# Swapping side chains on a minibinder for a DNA methyltransferase

The target was methylated-DNA--protein-cysteine methyltransferase from the Terrabacteria group.

Target sequence: MYAVVDTPVGELTLVGGPGGENVLAAIYFPDHARRPDAAGFGPRDDDAFPTARDQLAEYFAGVRTSFDLELAPRGNEFQRKVWQLLTTIPYGQTRTYGQLAAQLGDPGLARAVGAANGRNPLSIVVPCHRVVGHDGSLTGYAGGLARKAFLLQLEQPAGDRRPTLF

Starting binder: MEEELIKELKEIQKALKKIVKDIKEGGSLDESYKKIEKYYEKLVKIKNKLLKIFPKGSIKYRLYRNRLIFLIFYINELVEEIKERKEKQ

Predicted complex (target, then binder):
Amino acid sequence: MYAVVDTPVGELTLVGGPGGENVLAAIYFPDHARRPDAAGFGPRDDDAFPTARDQLAEYFAGVRTSFDLELAPRGNEFQRKVWQLLTTIPYGQTRTYGQLAAQLGDPGLARAVGAANGRNPLSIVVPCHRVVGHDGSLTGYAGGLARKAFLLQLEQPAGDRRPTLF
Amino acid sequence: MEEELIKELKEIQKALKKIVKDIKEGGSLDESYKKIEKYYEKLVKIKNKLLKIFPKGSIKYRLYRNRLIFLIFYINELVEEIKERKEKQ
């Protein structure tokens, strides 16, 4: 089962997981790098996942700083370890790939952490956009660097935001 | 007129995606830059309409405001791509 929800960054595809009708396995951008074929998502129902849709609307309105959702991302043990670690990065903060590798007990894992971060199936909710290079560079993002930059700016306090139209 | 607002924003986003494709296919960088400036001006006009349509501080106002901000980040990325391509010429 999947739903398509319109957001400030385009239409997001919410894909269900095992374990209940509200469990999410993935959130994809419309031009998501390495996006799976929609044929594997089951039937479309845009009224599905009402809690996730509400929390995403609040997030994009700038009034929600964390998510309370049931998640079942598919991945190997290392990937799931990395994705779980990503959820500990506070709203409005960033970490480097090296910092996360050190938290896993091996600073030499920075490249493997980067690969797992890029394979995060739960965009936004598992905050892979909060991981940056050692020099602060954005490096890469499955939804594109414009979306990564926007998400990071959205998470900044209003007084620290970079100049925009507003 | 929220329906007209959404339609205009989606048209601008589609047009910006087409500019990316045109640049990658060897289209004129100068013509692409002029189109980007035109769409930036349209976004400014839409910004001025938001408070006429939605109460300030409402969830819908904030969502559309952040959609405009995202489209500006998208424009900025395109402008930087054009600058890089011109420097390599």

All structures and binding effects described here were computed, and none was measured in a laboratory.

## Design 1: K10N, I59M, F70N, F73T

Think of K10N, I59M, F70N and F73T together as a large predicted downgrade from the baseline, which was the starting binder. In that binder, Lys10 formed a salt bridge with target Asp6, Ile59 met target Ala61, and Phe70 and Phe73 flanked target Phe150. The variant had no reliable pose. Replacing both rings with small polar groups plausibly hurt, although no swap was isolated.

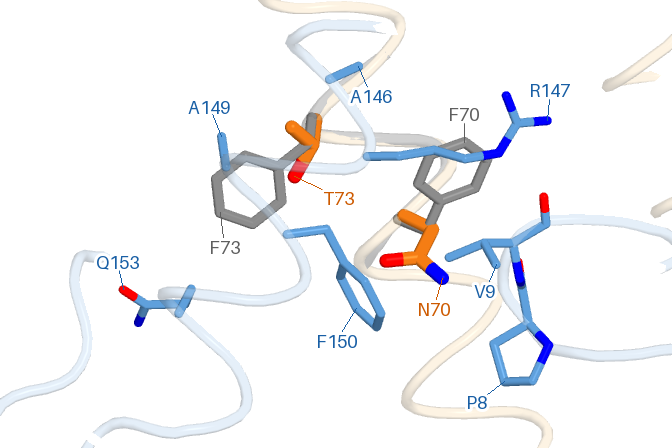
F70N and F73T overlaid on the earlier pose near target Val9, Ala146 and Phe150, with old side chains gray, new ones orange and target residues blue. The close-ups each come from a single predicted structure, whose polar contacts are dashed; only those that persist from model to model count as bonds in the text.

## Design 2: R65K

Grafting R65K onto the baseline left its predicted grip about the same. Binder Arg65 lay against target Phe166, close to the like-charged Arg161. Lysine kept the ring contact and avoided that close approach, to no evident benefit, so the baseline stood.

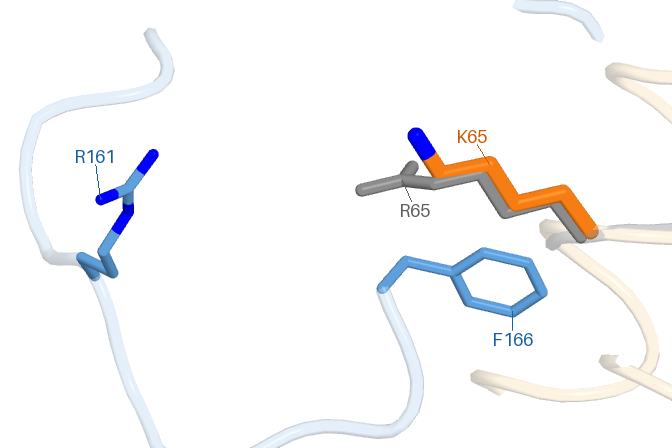
R65K with target Arg161 and Phe166.

## Design 3: Y40R, L43R, K47L, E77D

Carrying Y40R, L43R, K47L and E77D, the binder was predicted to be weaker. Its Tyr40 and Lys47 had held target Leu165, the lysine through a backbone hydrogen bond. Arg40, Arg43 and Leu47 only brushed the target's tail, while the shorter Asp77 lost glutamate's hydrogen bond to the backbone of target Ala146. Either loss could have contributed.

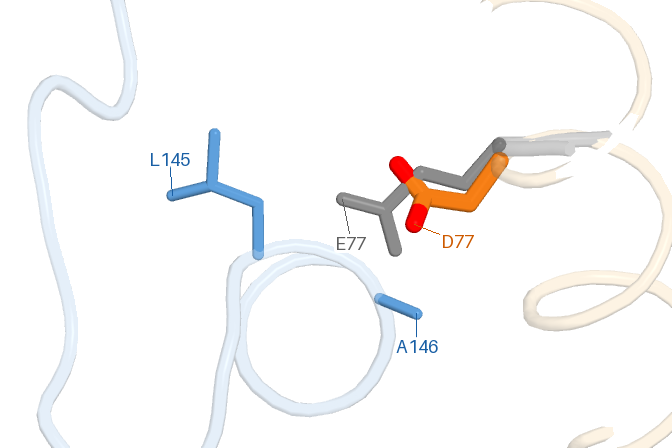
E77D with target Leu145 and Ala146.

## Design 4: K47Y, L63V, N66A, F73L

The combination of K47Y, L63V, N66A and F73L sharply weakened predicted affinity, and no dependable pose emerged. Binder Leu63 had nestled among target Pro8, Ala57, Phe60 and Ala61, and binder Asn66 had hydrogen-bonded to the Phe60 backbone, which an alanine side chain cannot do. With the binder's Lys47 and Phe73 also replaced, blame could not be assigned.

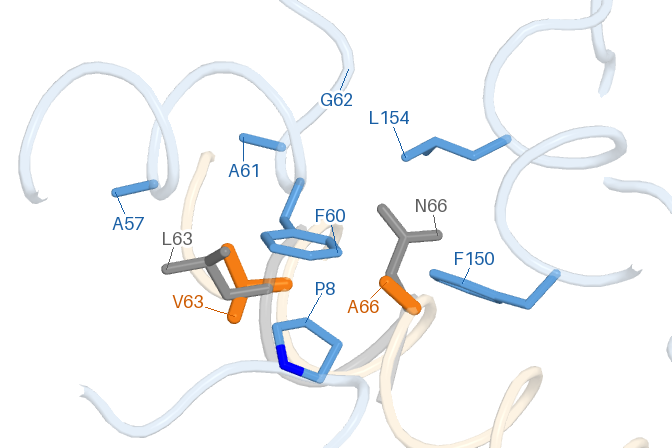
N66A and L63V with target Pro8, Phe60, Ala61 and Phe150.

## Design 5: Q13M

For Q13M, the model expected binding to rise. Gln13, on the binder's first helix, had only grazed target Val9, Gly10 and Arg147, and methionine made no lasting target contact. The contacts therefore did not explain the gain. This design became the baseline.

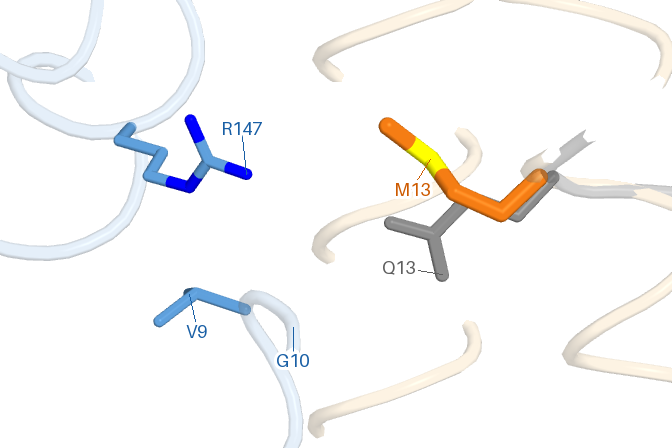
Q13M with target Val9, Gly10 and Arg147.

## Design 6: K17V, I59A, Y61M, I72V

With K17V, I59A, Y61M and I72V in place, the target was engaged far worse in the prediction. Binder Val17 removed a positive charge near target Arg147, and Val72 touched both target Pro163 and Leu165. However, Ala59 lost target Ala61, and Met61 lost a faint contact with target Phe166. Thinner packing may have outweighed any electrostatic relief.

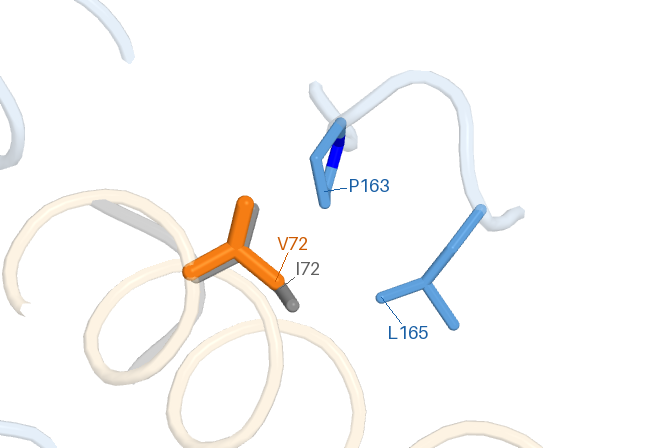
I72V with target Pro163 and Leu165.

## Design 7: F73Q

Think of F73Q as a large downgrade to predicted binding. Phe73, on the binder's third helix, had covered Ala149, Phe150 and Gln153 of a target helix. Glutamine still touched Phe150 and hydrogen-bonded to Gln153, but lost Ala149. This lone swap suggested that a hydrogen bond was poor compensation for a broad aromatic face.

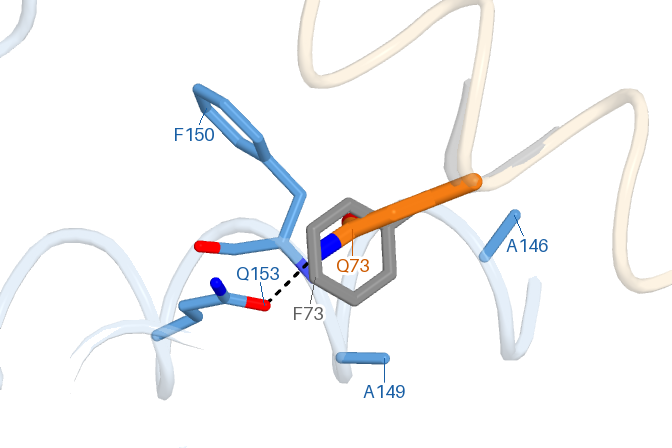
F73Q with target Ala149, Phe150 and Gln153.

## Design 8: R62F, R65M, F73M, E77G

Grafting on R62F, R65M, F73M and E77G greatly loosened the modelled grip. Binder Met73 retained the ring's partners, but Phe62 lost target Val63, and Met65 and Gly77 made no stable contact with the target. Glycine can also destabilize a helix, and flexible methionine may have been an imperfect substitute for a ring. These effects could not be separated.

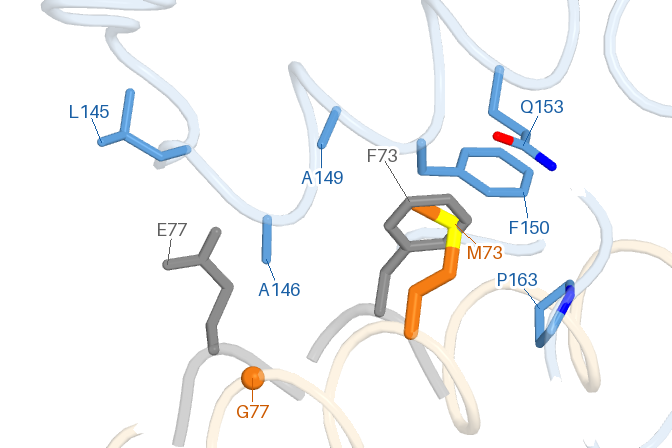
F73M and E77G with target Ala146, Ala149, Phe150 and Gln153.

## Design 9: I6Y

Carrying I6Y, the binder was predicted to bind much like the baseline. Isoleucine had skimmed target Asp6, whereas tyrosine lay against it and formed a hydrogen bond. Elsewhere, binder Leu63 lost target Ala57. The new bond brought no net gain, and the swap was not kept.

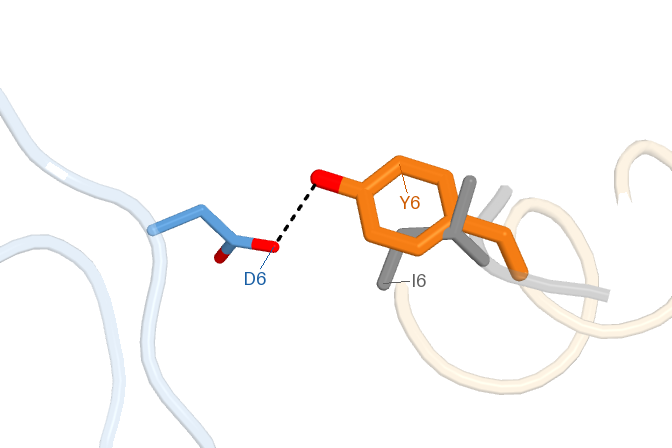
I6Y with target Asp6.

## Design 10: N76E

N76E left predicted affinity essentially as it was. Binder Asn76 had no consistent partner, while glutamate formed a salt bridge with target Arg162. Binder Ile72 meanwhile lost target Leu165, perhaps cancelling the benefit. The baseline stayed.

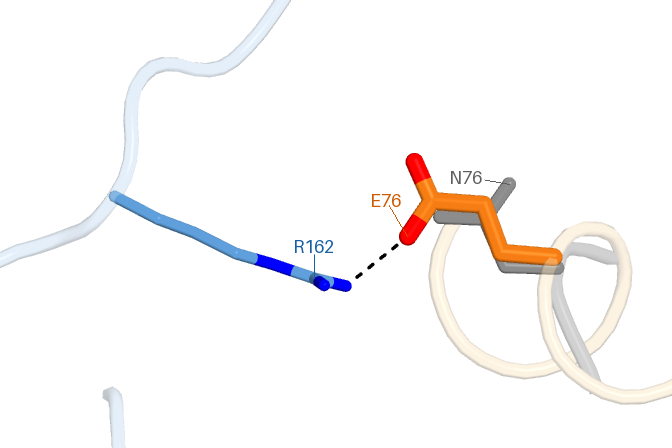
N76E with target Arg162.

## Design 11: I6V, L50I, I59V, F70S

For I6V, L50I, I59V and F70S, the model expected binding to fall steeply. Binder Phe70 had spanned target Val9, Ala146, Arg147 and Phe150. Serine kept only Phe150 from that set and added a hydrogen bond to the backbone of target Pro8. Binder Val6, Ile50 and Val59 touched little or nothing. The missing ring was a likely cause, though it was not tested alone.

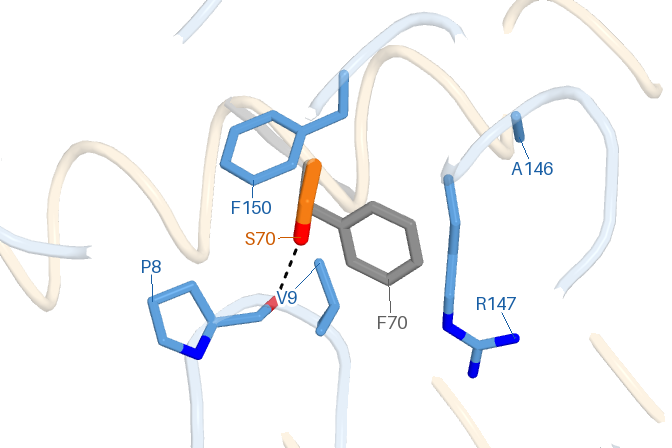
F70S with target Pro8, Val9, Ala146, Arg147 and Phe150.

## Design 12: I69N

With I69N in place, modelled engagement was far worse than the baseline's. Binder Ile69 had bridged target Phe150 and the tail residues Thr164 and Phe166. Asparagine made only glancing contacts in this region. A polar amide was probably ill suited to a space bordered by aromatic rings.

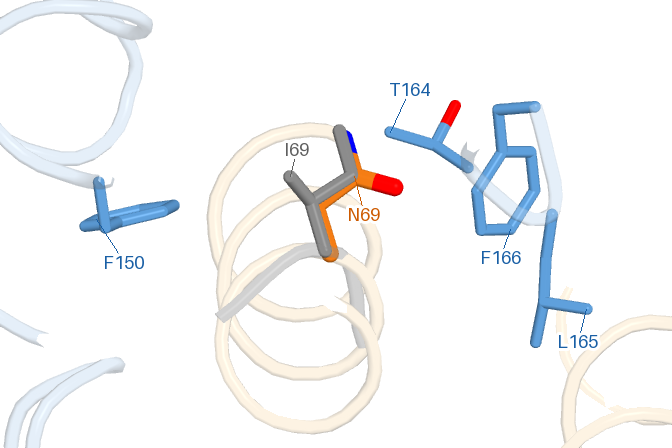
I69N with target Phe150, Thr164, Leu165 and Phe166.

## Design 13: I59K

Think of I59K as a predicted downgrade. Isoleucine had rested on target Ala61, but lysine merely brushed it and made no salt bridge with the nearby Glu58. Binder Leu63 also lost target Ala57. The site seemed to favor close nonpolar packing over an opposite charge.

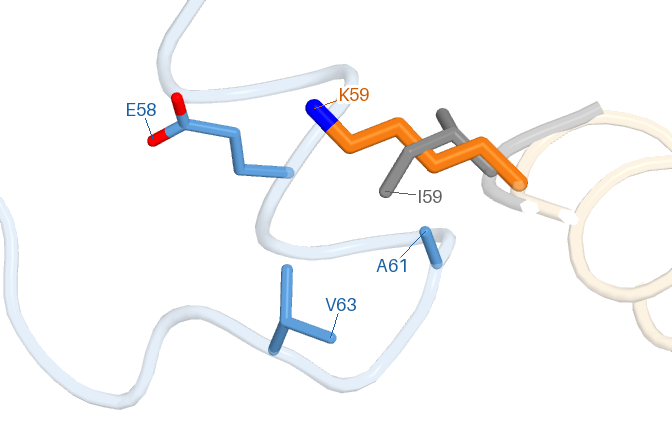
I59K with target Glu58, Ala61 and Val63.

## Design 14: I59M, R62L, R65K, L68I

Grafting I59M, R62L, R65K and L68I onto the baseline improved its predicted grip. Binder Met59 reached beyond target Ala61 to Ala57 and Glu58. Leu62 kept target Ala61 but gave up Val63, while Lys65 and Ile68 both still met target Phe166.

Methionine's longer reach was a plausible contributor, but the gain belonged to the group. R65K had been neutral alone, and I59M had also appeared in the much poorer first design. All four swaps entered the baseline.

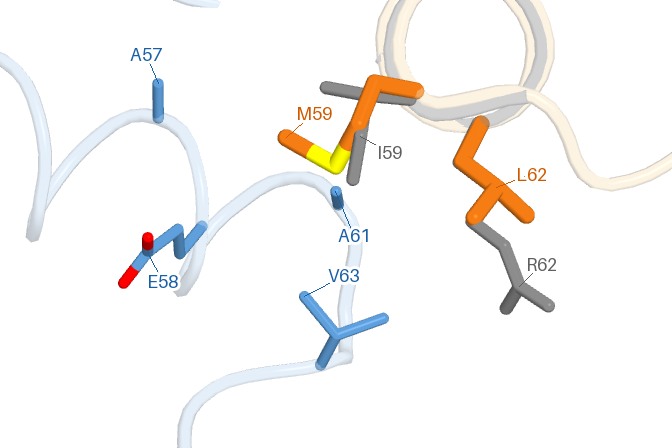
I59M and R62L with target Ala57, Glu58, Ala61 and Val63.

## Design 15: K47Q, L62V, L63T, E77S

Carrying K47Q, L62V, L63T and E77S, the binder was predicted to be weaker than the new baseline. Its Val62 still met target Ala61, but Thr63 kept only target Pro8 from leucine's pocket. Binder Gln47 lost the target's tail, and Ser77 scarcely reached target Ala146. Shorter side chains apparently loosened several regions at once.

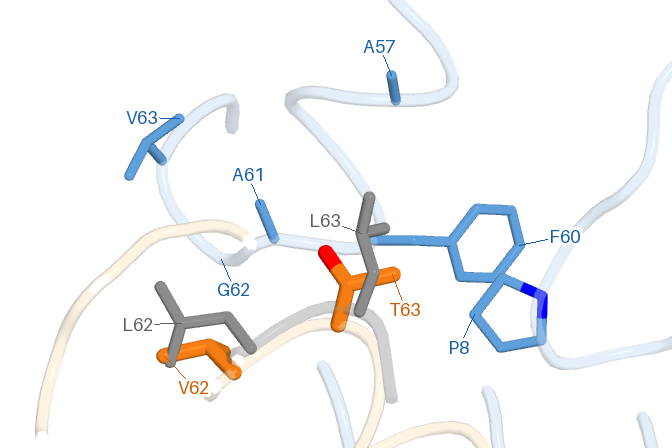
L63T and L62V with target Pro8, Ala57, Phe60 and Ala61.

## Design 16: I72L

I72L left expected affinity roughly unchanged. Leucine lay against target Leu165 as isoleucine had, and binder Phe73 gained a contact with target Arg162. Either nonpolar shape seemed acceptable, and the baseline kept isoleucine.

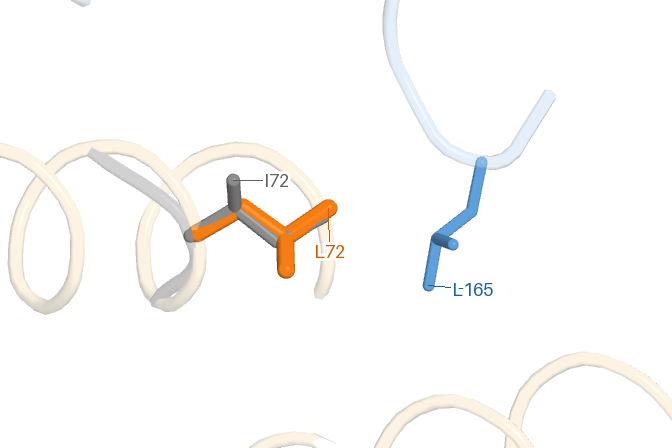
I72L with target Leu165.

## Design 17: F70I, I72V, F73N, E77Y

For F70I, I72V, F73N and E77Y, the model expected binding to drop sharply. No trustworthy pose remained from which to read new contacts. The swaps altered binder residues facing target Ala146, Phe150 and Leu165. As in the first design, both central rings were gone, again suggesting their importance.

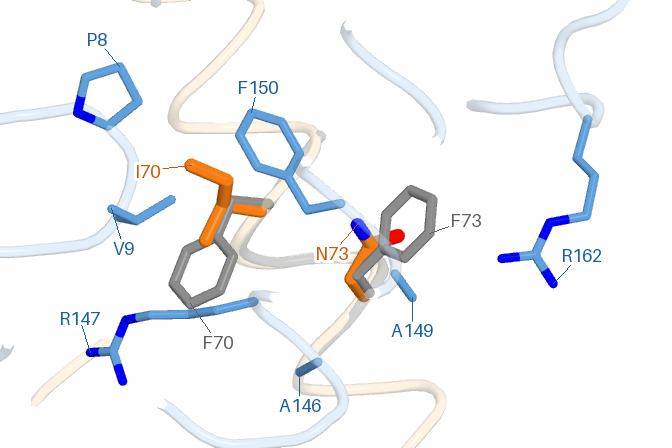
F70I and F73N overlaid on the earlier pose near target Val9, Ala146, Ala149 and Phe150.

## Design 18: L50E, M59Q, Y61L, L63F

With L50E, M59Q, Y61L and L63F in place, predicted engagement was far worse. The pose shifted, and binder Phe63 met target Asp6, Thr7 and Pro8, leaving Ala57, Phe60 and Ala61 behind. Binder Glu50 and Leu61 lost target Phe166, and Gln59 only grazed target Ala61. The ring may have been too bulky for leucine's pocket, though the other swaps could also have moved the binder.

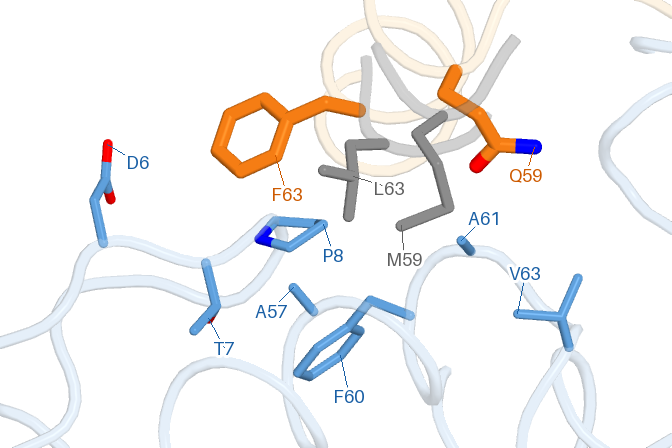
L63F and M59Q with target Asp6, Thr7, Pro8, Ala57, Phe60 and Ala61.

## The final binder

Design 14 was the best overall, carrying Q13M, I59M, R62L, R65K and L68I. It was predicted to bind far better than the starting binder, with a confidently modelled interface.

Final sequence: MEEELIKELKEIMKALKKIVKDIKEGGSLDESYKKIEKYYEKLVKIKNKLLKIFPKGSMKYLLYKNRIIFLIFYINELVEEIKERKEKQ

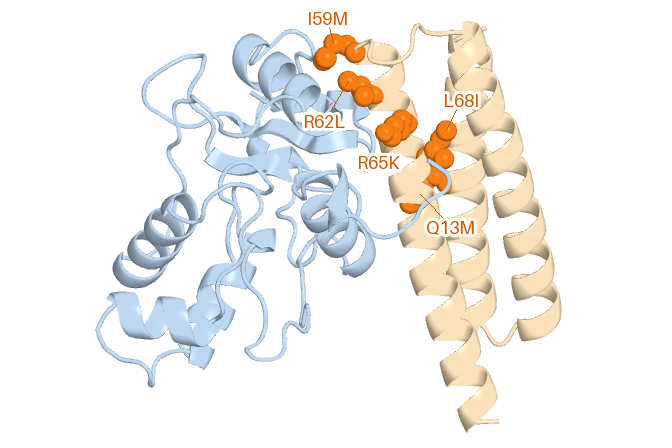
The final complex, with the target pale blue, the binder pale orange and side chains changed from the start as orange spheres.

## What the predictions favored

The predictions favored a largely nonpolar face on the binder's third helix, with Ile69, Phe70 and Phe73 surrounding target Phe150. Single swaps supported a hydrophobic side chain at 69 and a ring over a polar amide at 73. The case for Phe70 rested on grouped swaps.

Around target Ala61, the best design used medium-sized nonpolar residues: Met59, Leu62 and Leu63. The target's Leu165 and Phe166 were held by binder Tyr40, Val44, Lys47, Leu50, Lys65, Ile68 and Ile72, with leucine also tolerated at 72. Met13 was favored for reasons the contacts left unclear.

The polar anchors retained were binder Lys10 and Arg67 paired with target Asp6, and binder Lys47 and Asn66 bonded to the target's backbone. Extra polar contacts from binder positions 6 and 76 brought no predicted gain. The changes to avoid were polar replacements at 69, 70 or 73, lysine at 59 and, less certainly, resizing Leu63 or replacing Lys47 or Glu77.